# Fitting a nanobody to holo-[acyl-carrier-protein] synthase

The starting design is a 122-residue nanobody whose CDR3 lies across a hydrophobic patch on its target, holo-[acyl-carrier-protein] synthase from Myxococcia. All structures and binding outcomes here are computed, not measured.

Target sequence: MRGIGTDIVDVRRLSRSMRRQASFVEMVFSENERRFCDAQPRPDRHYAARFAAKEAFLKALGMGVFGGVALREIEVVREPGGASLLRLGPTAAAALRQAGGDHPLLSLSHQREMALAFVVVP

Starting design: QVQLQESGGGLVQPGGSLRLSCSASGSSFSIYNFGWYRQALGKQRELVANILSGGNTYYIDSVKGRFTISRDNAKNMVYLQMNSLKPEDTAVYFCNANKWLENSPYDIEEYWGQGTQVTVSS

The predicted pose of the binder on its target:
Amino acid sequence: MRGIGTDIVDVRRLSRSMRRQASFVEMVFSENERRFCDAQPRPDRHYAARFAAKEAFLKALGMGVFGGVALREIEVVREPGGASLLRLGPTAAAALRQAGGDHPLLSLSHQREMALAFVVVP
Amino acid sequence: QVQLQESGGGLVQPGGSLRLSCSASGSSFSIYNFGWYRQALGKQRELVANILSGGNTYYIDSVKGRFTISRDNAKNMVYLQMNSLKPEDTAVYFCNANKWLENSPYDIEEYWGQGTQVTVSS
């Protein structure tokens, strides 16, 4: 089974949500993701890219944020060569397998105050 | 529309145990996600553990294997069992309830308790 998902995130809108809602960051992002993003010159861009990746993954499976998969389980990991990958926790991995997919592919892009993610489930 | 009240904090020696309780009043307990957060003096609040409406749980690395979050939908209660307590666990512990707002992946509805102090003497 195959799926494709894409998402575009306004960096400023996400930053607003992160500031206004006390538990949002902890609900959405893993400790590793927060550590990586907070170490960057523009943390908000990196948070936005990761948020887009999680949404794109869910769209590729035909799901939404209400579907019972914790967003922090859909973890974006940076490889030494600069590539970004998805690492899935137990609930997210189960959802992937139930959809008939395996080994999701991720591509990220940024421009100004927008972040884009594209996820393919082969 | 949810009121949260924590109890069970106190003073304990290193290696000891405490069980925190969070009583939730109001409508629709079962549709909310719950979390325990803590804030040590002079530090930012951090997530400790959460439990989704579907029962899926998450723990930060520093408490894995020592803390257990649970919920009792029949009694409208959330618990945090804290074992093998360390001085670094000293903090005010807060109960949080949240759910995603309809039609917005950027917005949550959330409620907080007043907090209960946990002190682990060294």

Numbering runs sequentially along each chain, without an antibody scheme. In CDR3, Trp100 nestles among target Phe24, Met27, Val28, Val65, Phe66 and Leu71, while binder Tyr106 rests against target Arg13, Leu14 and Phe51. CDR2 meets target Ala70 and Arg72, and the framework leans on target Glu26.

## CDR3 and the target surface around it

Problem: How does L101M+P105E+D107N+E110L change predicted affinity?

Solution: Predicted affinity falls sharply, and the candidate cannot be placed reliably. Binder Glu110 hydrogen-bonds to target Ala22 and Ser23, which leucine's side chain cannot do, and P105E adds charge where proline meets target Val65. Either could contribute.

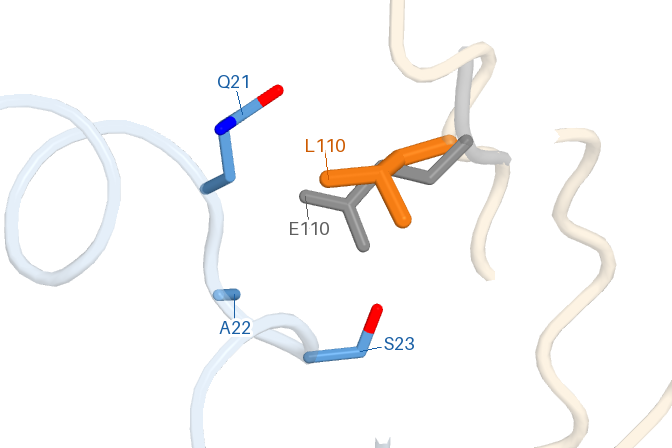
E110L beside target Gln21, Ala22 and Ser23, with the old side chain gray, the new one orange and target residues blue. Throughout, dashed lines are the polar contacts of just the one model drawn; the text goes by what most predictions agree on, which may be fewer bonds.

Problem: How does N96Y+S104E+P105Q+Y106H compare with the best design so far?

Solution: It probably underperforms by a wide margin, with no dependable pose. Histidine may fill less of binder Tyr106's site by target Leu14 and Phe51, but the accompanying substitutions could matter as much.

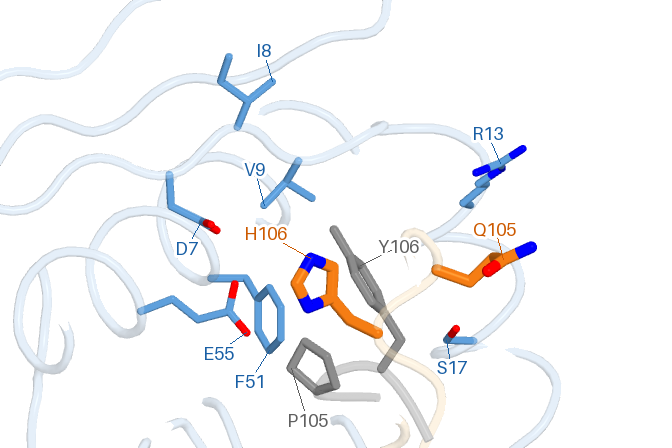
Y106H+P105Q near target Val9, Arg13, Phe51 and Glu55.

Problem: Does Y58Q+W100I+Y106W reduce predicted binding?

Solution: Yes, greatly, and the pose becomes uncertain. The candidate reshapes both large aromatic contacts of CDR3 and replaces CDR2's Tyr58, which hydrogen-bonds to target Arg72. Their effects cannot be separated here.

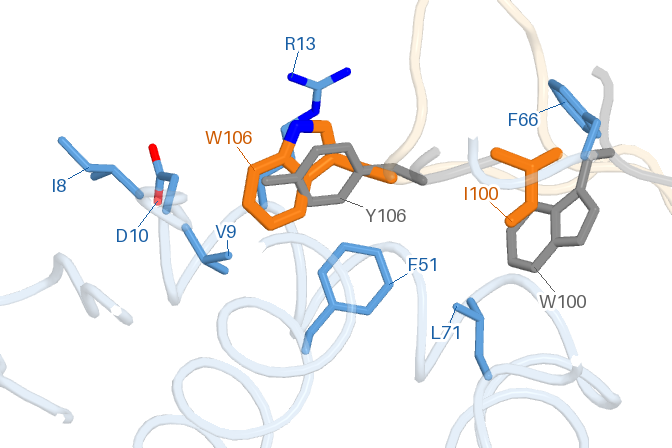
Y106W+W100I among target Arg13, Phe51, Phe66 and Leu71.

Problem: What happens to predicted affinity with L101Y+S104E+E110L?

Solution: Predicted affinity falls. Binder Glu104 gains a salt bridge to target Arg13, and binder Tyr101, like leucine, only grazes target Phe66. Binder Leu110 trades the hydrogen bonds to target Ala22 and Ser23 for contact with Met27. The pose shifts, separating framework Tyr37 from target Glu26, which suggests that Glu110 helps keep the binder in register.

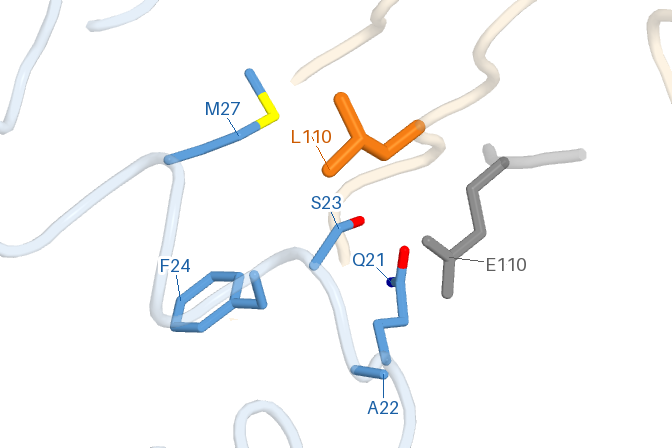
E110L with target Ala22, Ser23, Phe24 and Met27.

## CDR2 and the base of CDR3

Problem: How does N56S compare with the best design so far?

Solution: It probably outperforms the starting design, and N56S is carried forward. Asparagine and serine at this CDR2 position both merely brush target Thr91, so the contacts do not explain the gain.

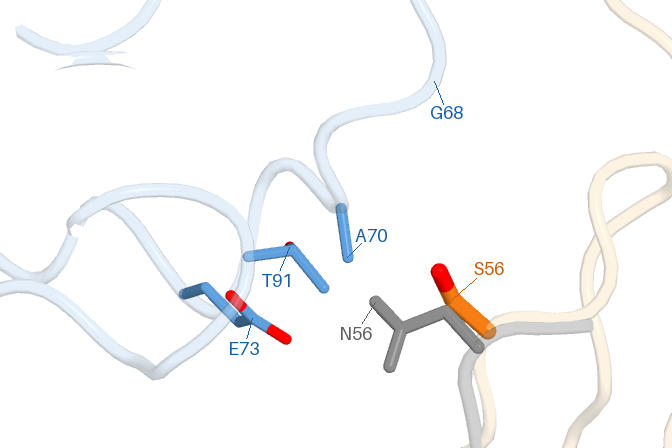
N56S near target Ala70, Glu73 and Thr91.

Problem: Is L52F+N96F+I108G expected to reduce binding?

Solution: Yes, predicted binding drops steeply, and no clear pose emerges. Glycine removes the side chain that binder Ile108 lays against target Gln21, Ser23 and Phe24, and may loosen CDR3. The phenylalanines also add bulk near target Ala70 and Ser23, so the cause remains open.

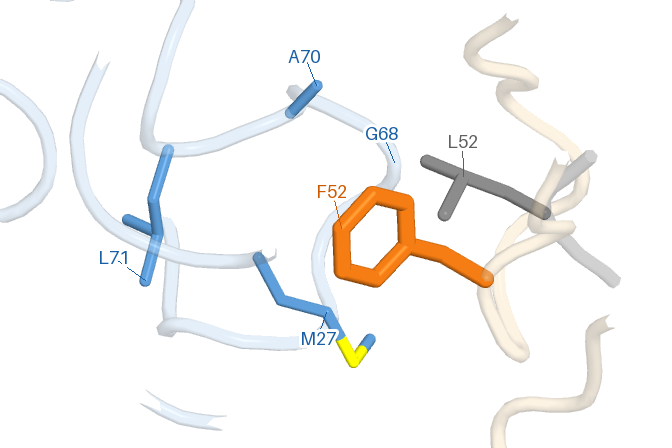
L52F beside target Met27, Gly68, Ala70 and Leu71.

## Along the CDR3 loop

Problem: How does Y106W alone change predicted affinity?

Solution: Predicted affinity falls sharply, leaving no trustworthy pose. Binder Tyr106 fits against target Val9, Arg13, Leu14 and Phe51 while its backbone hydrogen-bonds to target Ser17 and Gln21. The site seems particular about size and shape, and the larger indole may disturb both kinds of contact.

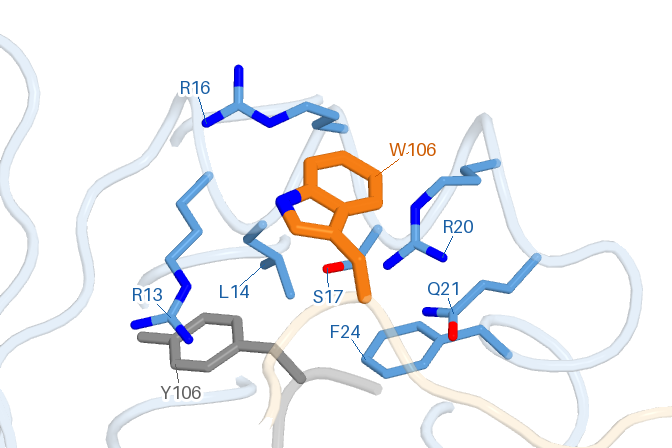
Y106W with target Arg13, Leu14, Ser17 and Gln21.

Problem: How does E102G fare against the best design so far?

Solution: It probably does far worse, and its placement is unresolved. Binder Glu102 only skims target Phe66, so direct contacts offer little explanation. Glycine's flexibility may unsettle the loop in this particular design.

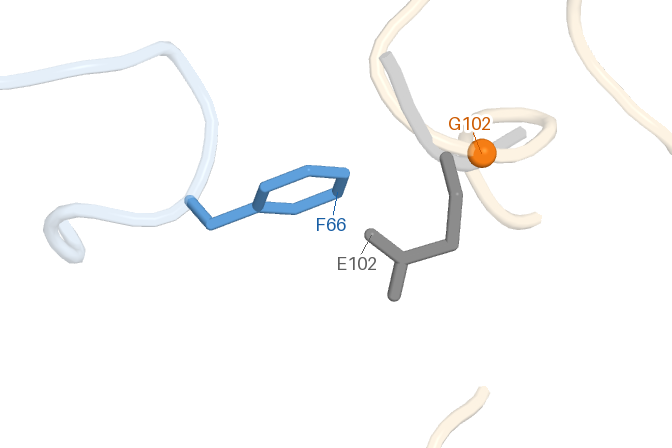
E102G near target Phe66.

Problem: Does N33R+S56L+I108L+E110M reduce predicted binding?

Solution: Yes, by a large amount, and no reliable complex results. Arginine brings charge to a CDR1 position facing hydrophobic target Met27, and methionine cannot reproduce binder Glu110's hydrogen bonds. The favorable binder Ser56 is also lost, so there are several plausible causes.

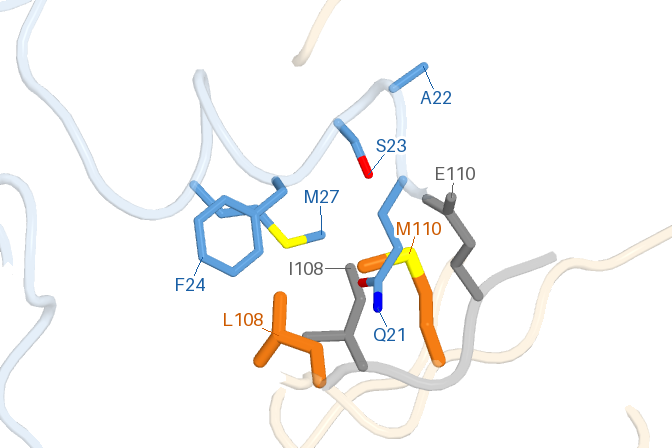
E110M+I108L beside target Gln21, Ala22, Ser23 and Phe24.

Problem: What does L101M+P105F+D107W do to predicted affinity?

Solution: Predicted affinity falls a long way, with no settled pose. In the best design so far, binder Asp107 forms a salt bridge with target Arg20, and binder Pro105 touches target Glu55 and Val65. Losing the charge pair or crowding the loop with large rings could be responsible.

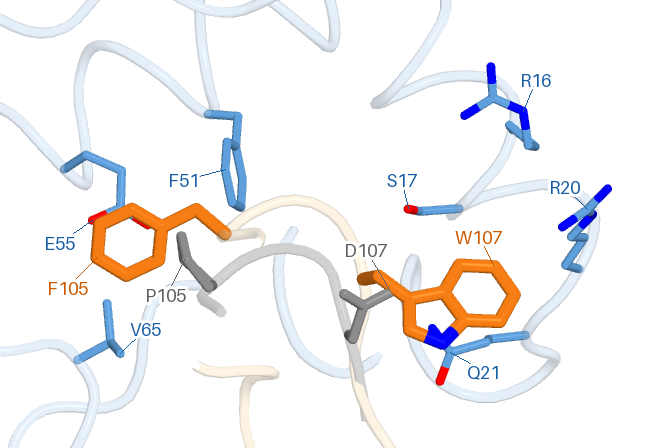
P105F+D107W near target Arg20, Phe51, Glu55 and Val65.

## Across the CDR2 and CDR3 faces

Problem: How does L52Y+G54N+Y58H+I108M compare with the best design so far?

Solution: It probably outperforms that design, and all four substitutions are carried forward. Binder Tyr52 keeps leucine's contact with target Ala70 and adds hydrogen bonds to target Arg72 and the Met27 backbone. Binder Asn54 bonds to the backbone of target Gly68, whereas the old glycine has no steady partner.

Binder His58 stays against target Arg72 and hydrogen-bonds to it and to Glu31, while binder Asp61 no longer sits near that like-charged glutamate. Binder Met108 keeps the backbone bond to target Gln21 and contacts Met27 instead of Ser23. The richer polar network of CDR2 plausibly drives the gain, though no substitution is isolated.

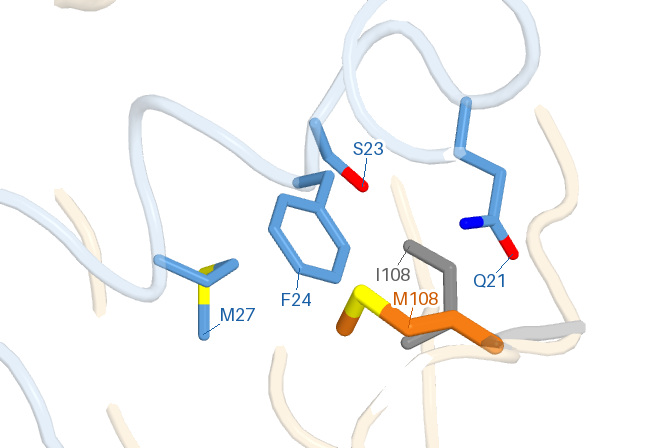
I108M with target Gln21, Ser23, Phe24 and Met27.

Problem: Does E102G reduce predicted binding in this design?

Solution: No, predicted binding roughly holds, though the substitution is not adopted here. Binder residue 102 still only grazes target Phe66, and binder Pro105 regains contact with target Val65. Perhaps the added CDR2 contacts make flexibility tolerable: a substitution's cost depends on the rest of the design.

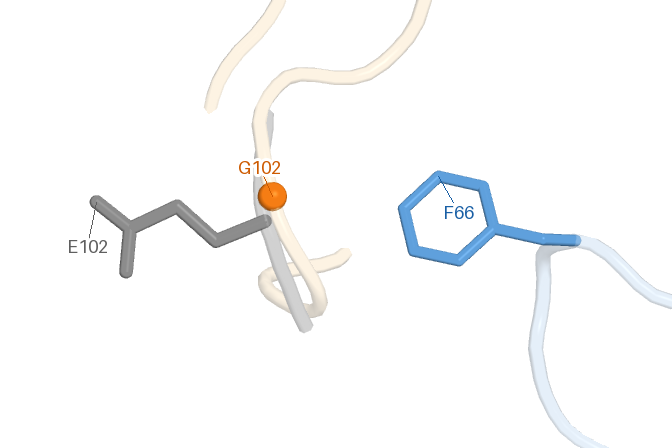
E102G beside target Phe66.

Problem: How does N50S+S56R+E102Q+Y106K change predicted affinity?

Solution: Predicted affinity falls heavily, and the binder has no convincing placement. Lysine replaces binder Tyr106's ring with a positive charge near target Arg13, a likely mismatch. Replacing binder Asn50, which hydrogen-bonds to the backbone of target Glu26, or either remaining substitution could also contribute.

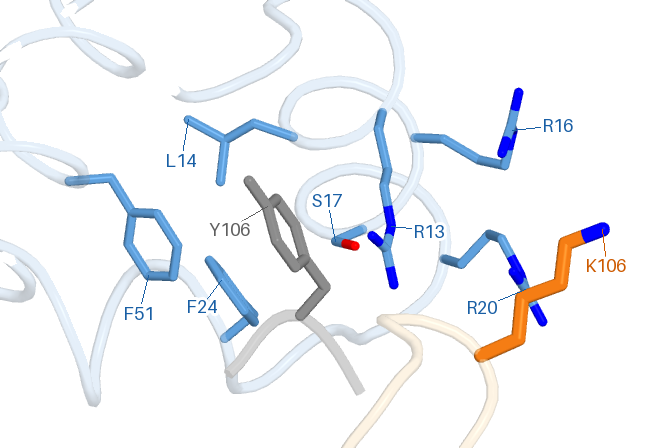
Y106K among target Arg13, Leu14, Arg16 and Phe51.

Problem: How does N50F+N54H+W100Y+Y106E fare against the best design so far?

Solution: It probably underperforms by far. Binder Glu106 forms a salt bridge with target Arg13 but lacks tyrosine's contacts with target Val9, Leu14 and Gln21. The smaller binder Tyr100 loses target Phe24 and Phe66. Binder Phe50 and His54 touch target Glu26 and Gly68 without the earlier hydrogen bonds. A new charge pair apparently cannot repay these combined losses.

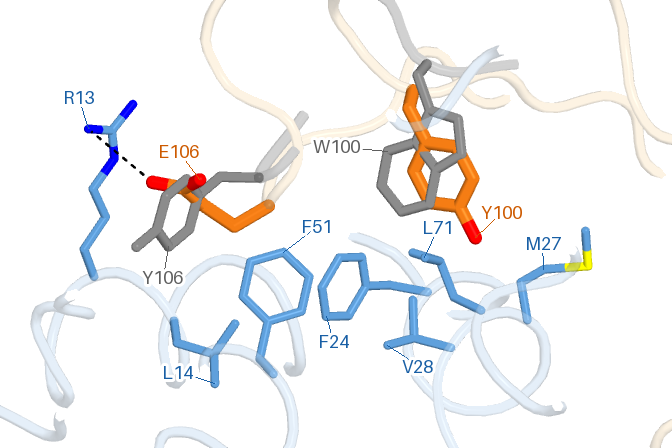
Y106E+W100Y with target Arg13, Leu14, Phe24, Val28 and Phe51.

Problem: Does N50L+E102G+P105N reduce predicted binding?

Solution: No, predicted binding increases, and all three substitutions are kept. Binder Leu50 gives up the hydrogen bond to target Glu26 but offers target Met27 a nonpolar neighbor. Binder Asn105 hydrogen-bonds to target Arg13, replacing proline's glancing contacts. Binder Ser56 and the Ser104 backbone also gain hydrogen bonds, to target Glu73 and Arg13 respectively, while binder Trp100 exchanges target Val65 for Phe51. Since E102G alone is about neutral in this design, the gain likely involves N50L, P105N or both.

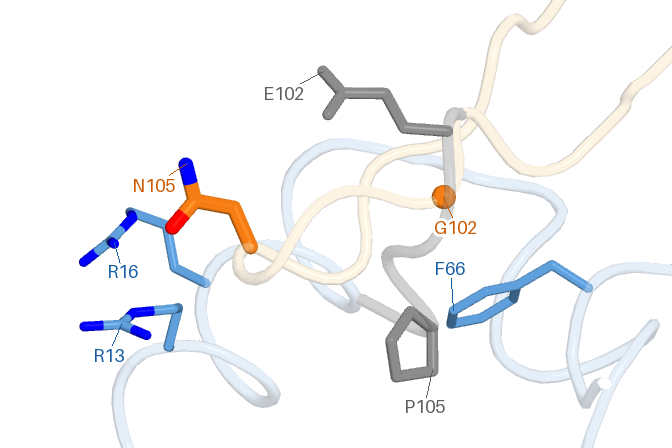
P105N+E102G near target Arg13, Arg16 and Phe66.

## The whole interface

The best design overall carries N50L+L52Y+G54N+N56S+Y58H+E102G+P105N+I108M. It has a confidently modelled interface and is predicted to bind far better than the starting design.

Final design: QVQLQESGGGLVQPGGSLRLSCSASGSSFSIYNFGWYRQALGKQRELVALIYSNGSTHYIDSVKGRFTISRDNAKNMVYLQMNSLKPEDTAVYFCNANKWLGNSNYDMEEYWGQGTQVTVSS

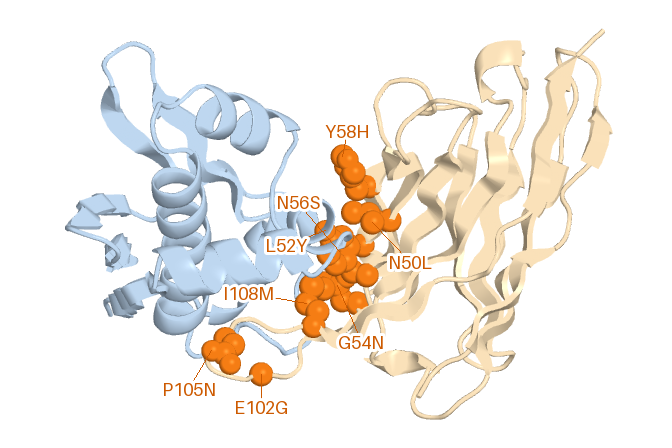
The final complex, with the target pale blue, the binder pale orange and side chains that differ from the start as orange spheres.

The predictions favor an aromatic core in CDR3: Trp100 against target Phe24, Val28, Phe66 and Leu71, and binder Tyr106 against target Val9, Leu14 and Phe51. The evidence is firmest for Tyr106, where even tryptophan alone is very costly. Binder Leu50, Tyr52 and Met108 give target Met27 a largely nonpolar cover.

Around this core, the predictions favor matched polar groups. In CDR3, Asn105, Asp107 and Glu110 meet target Arg13, Arg20 and Ser23 respectively. In CDR2, the small Ser56 meets target Glu73, and binder His58 bridges target Glu31 and Arg72.

The predictions argue against replacing either core aromatic, stripping the side chain from binder position 108 or making position 110 nonpolar, although most of that evidence comes from combined substitutions. Glycine at binder position 102 calls for caution, as it is tolerated only once the surrounding interface is remodelled.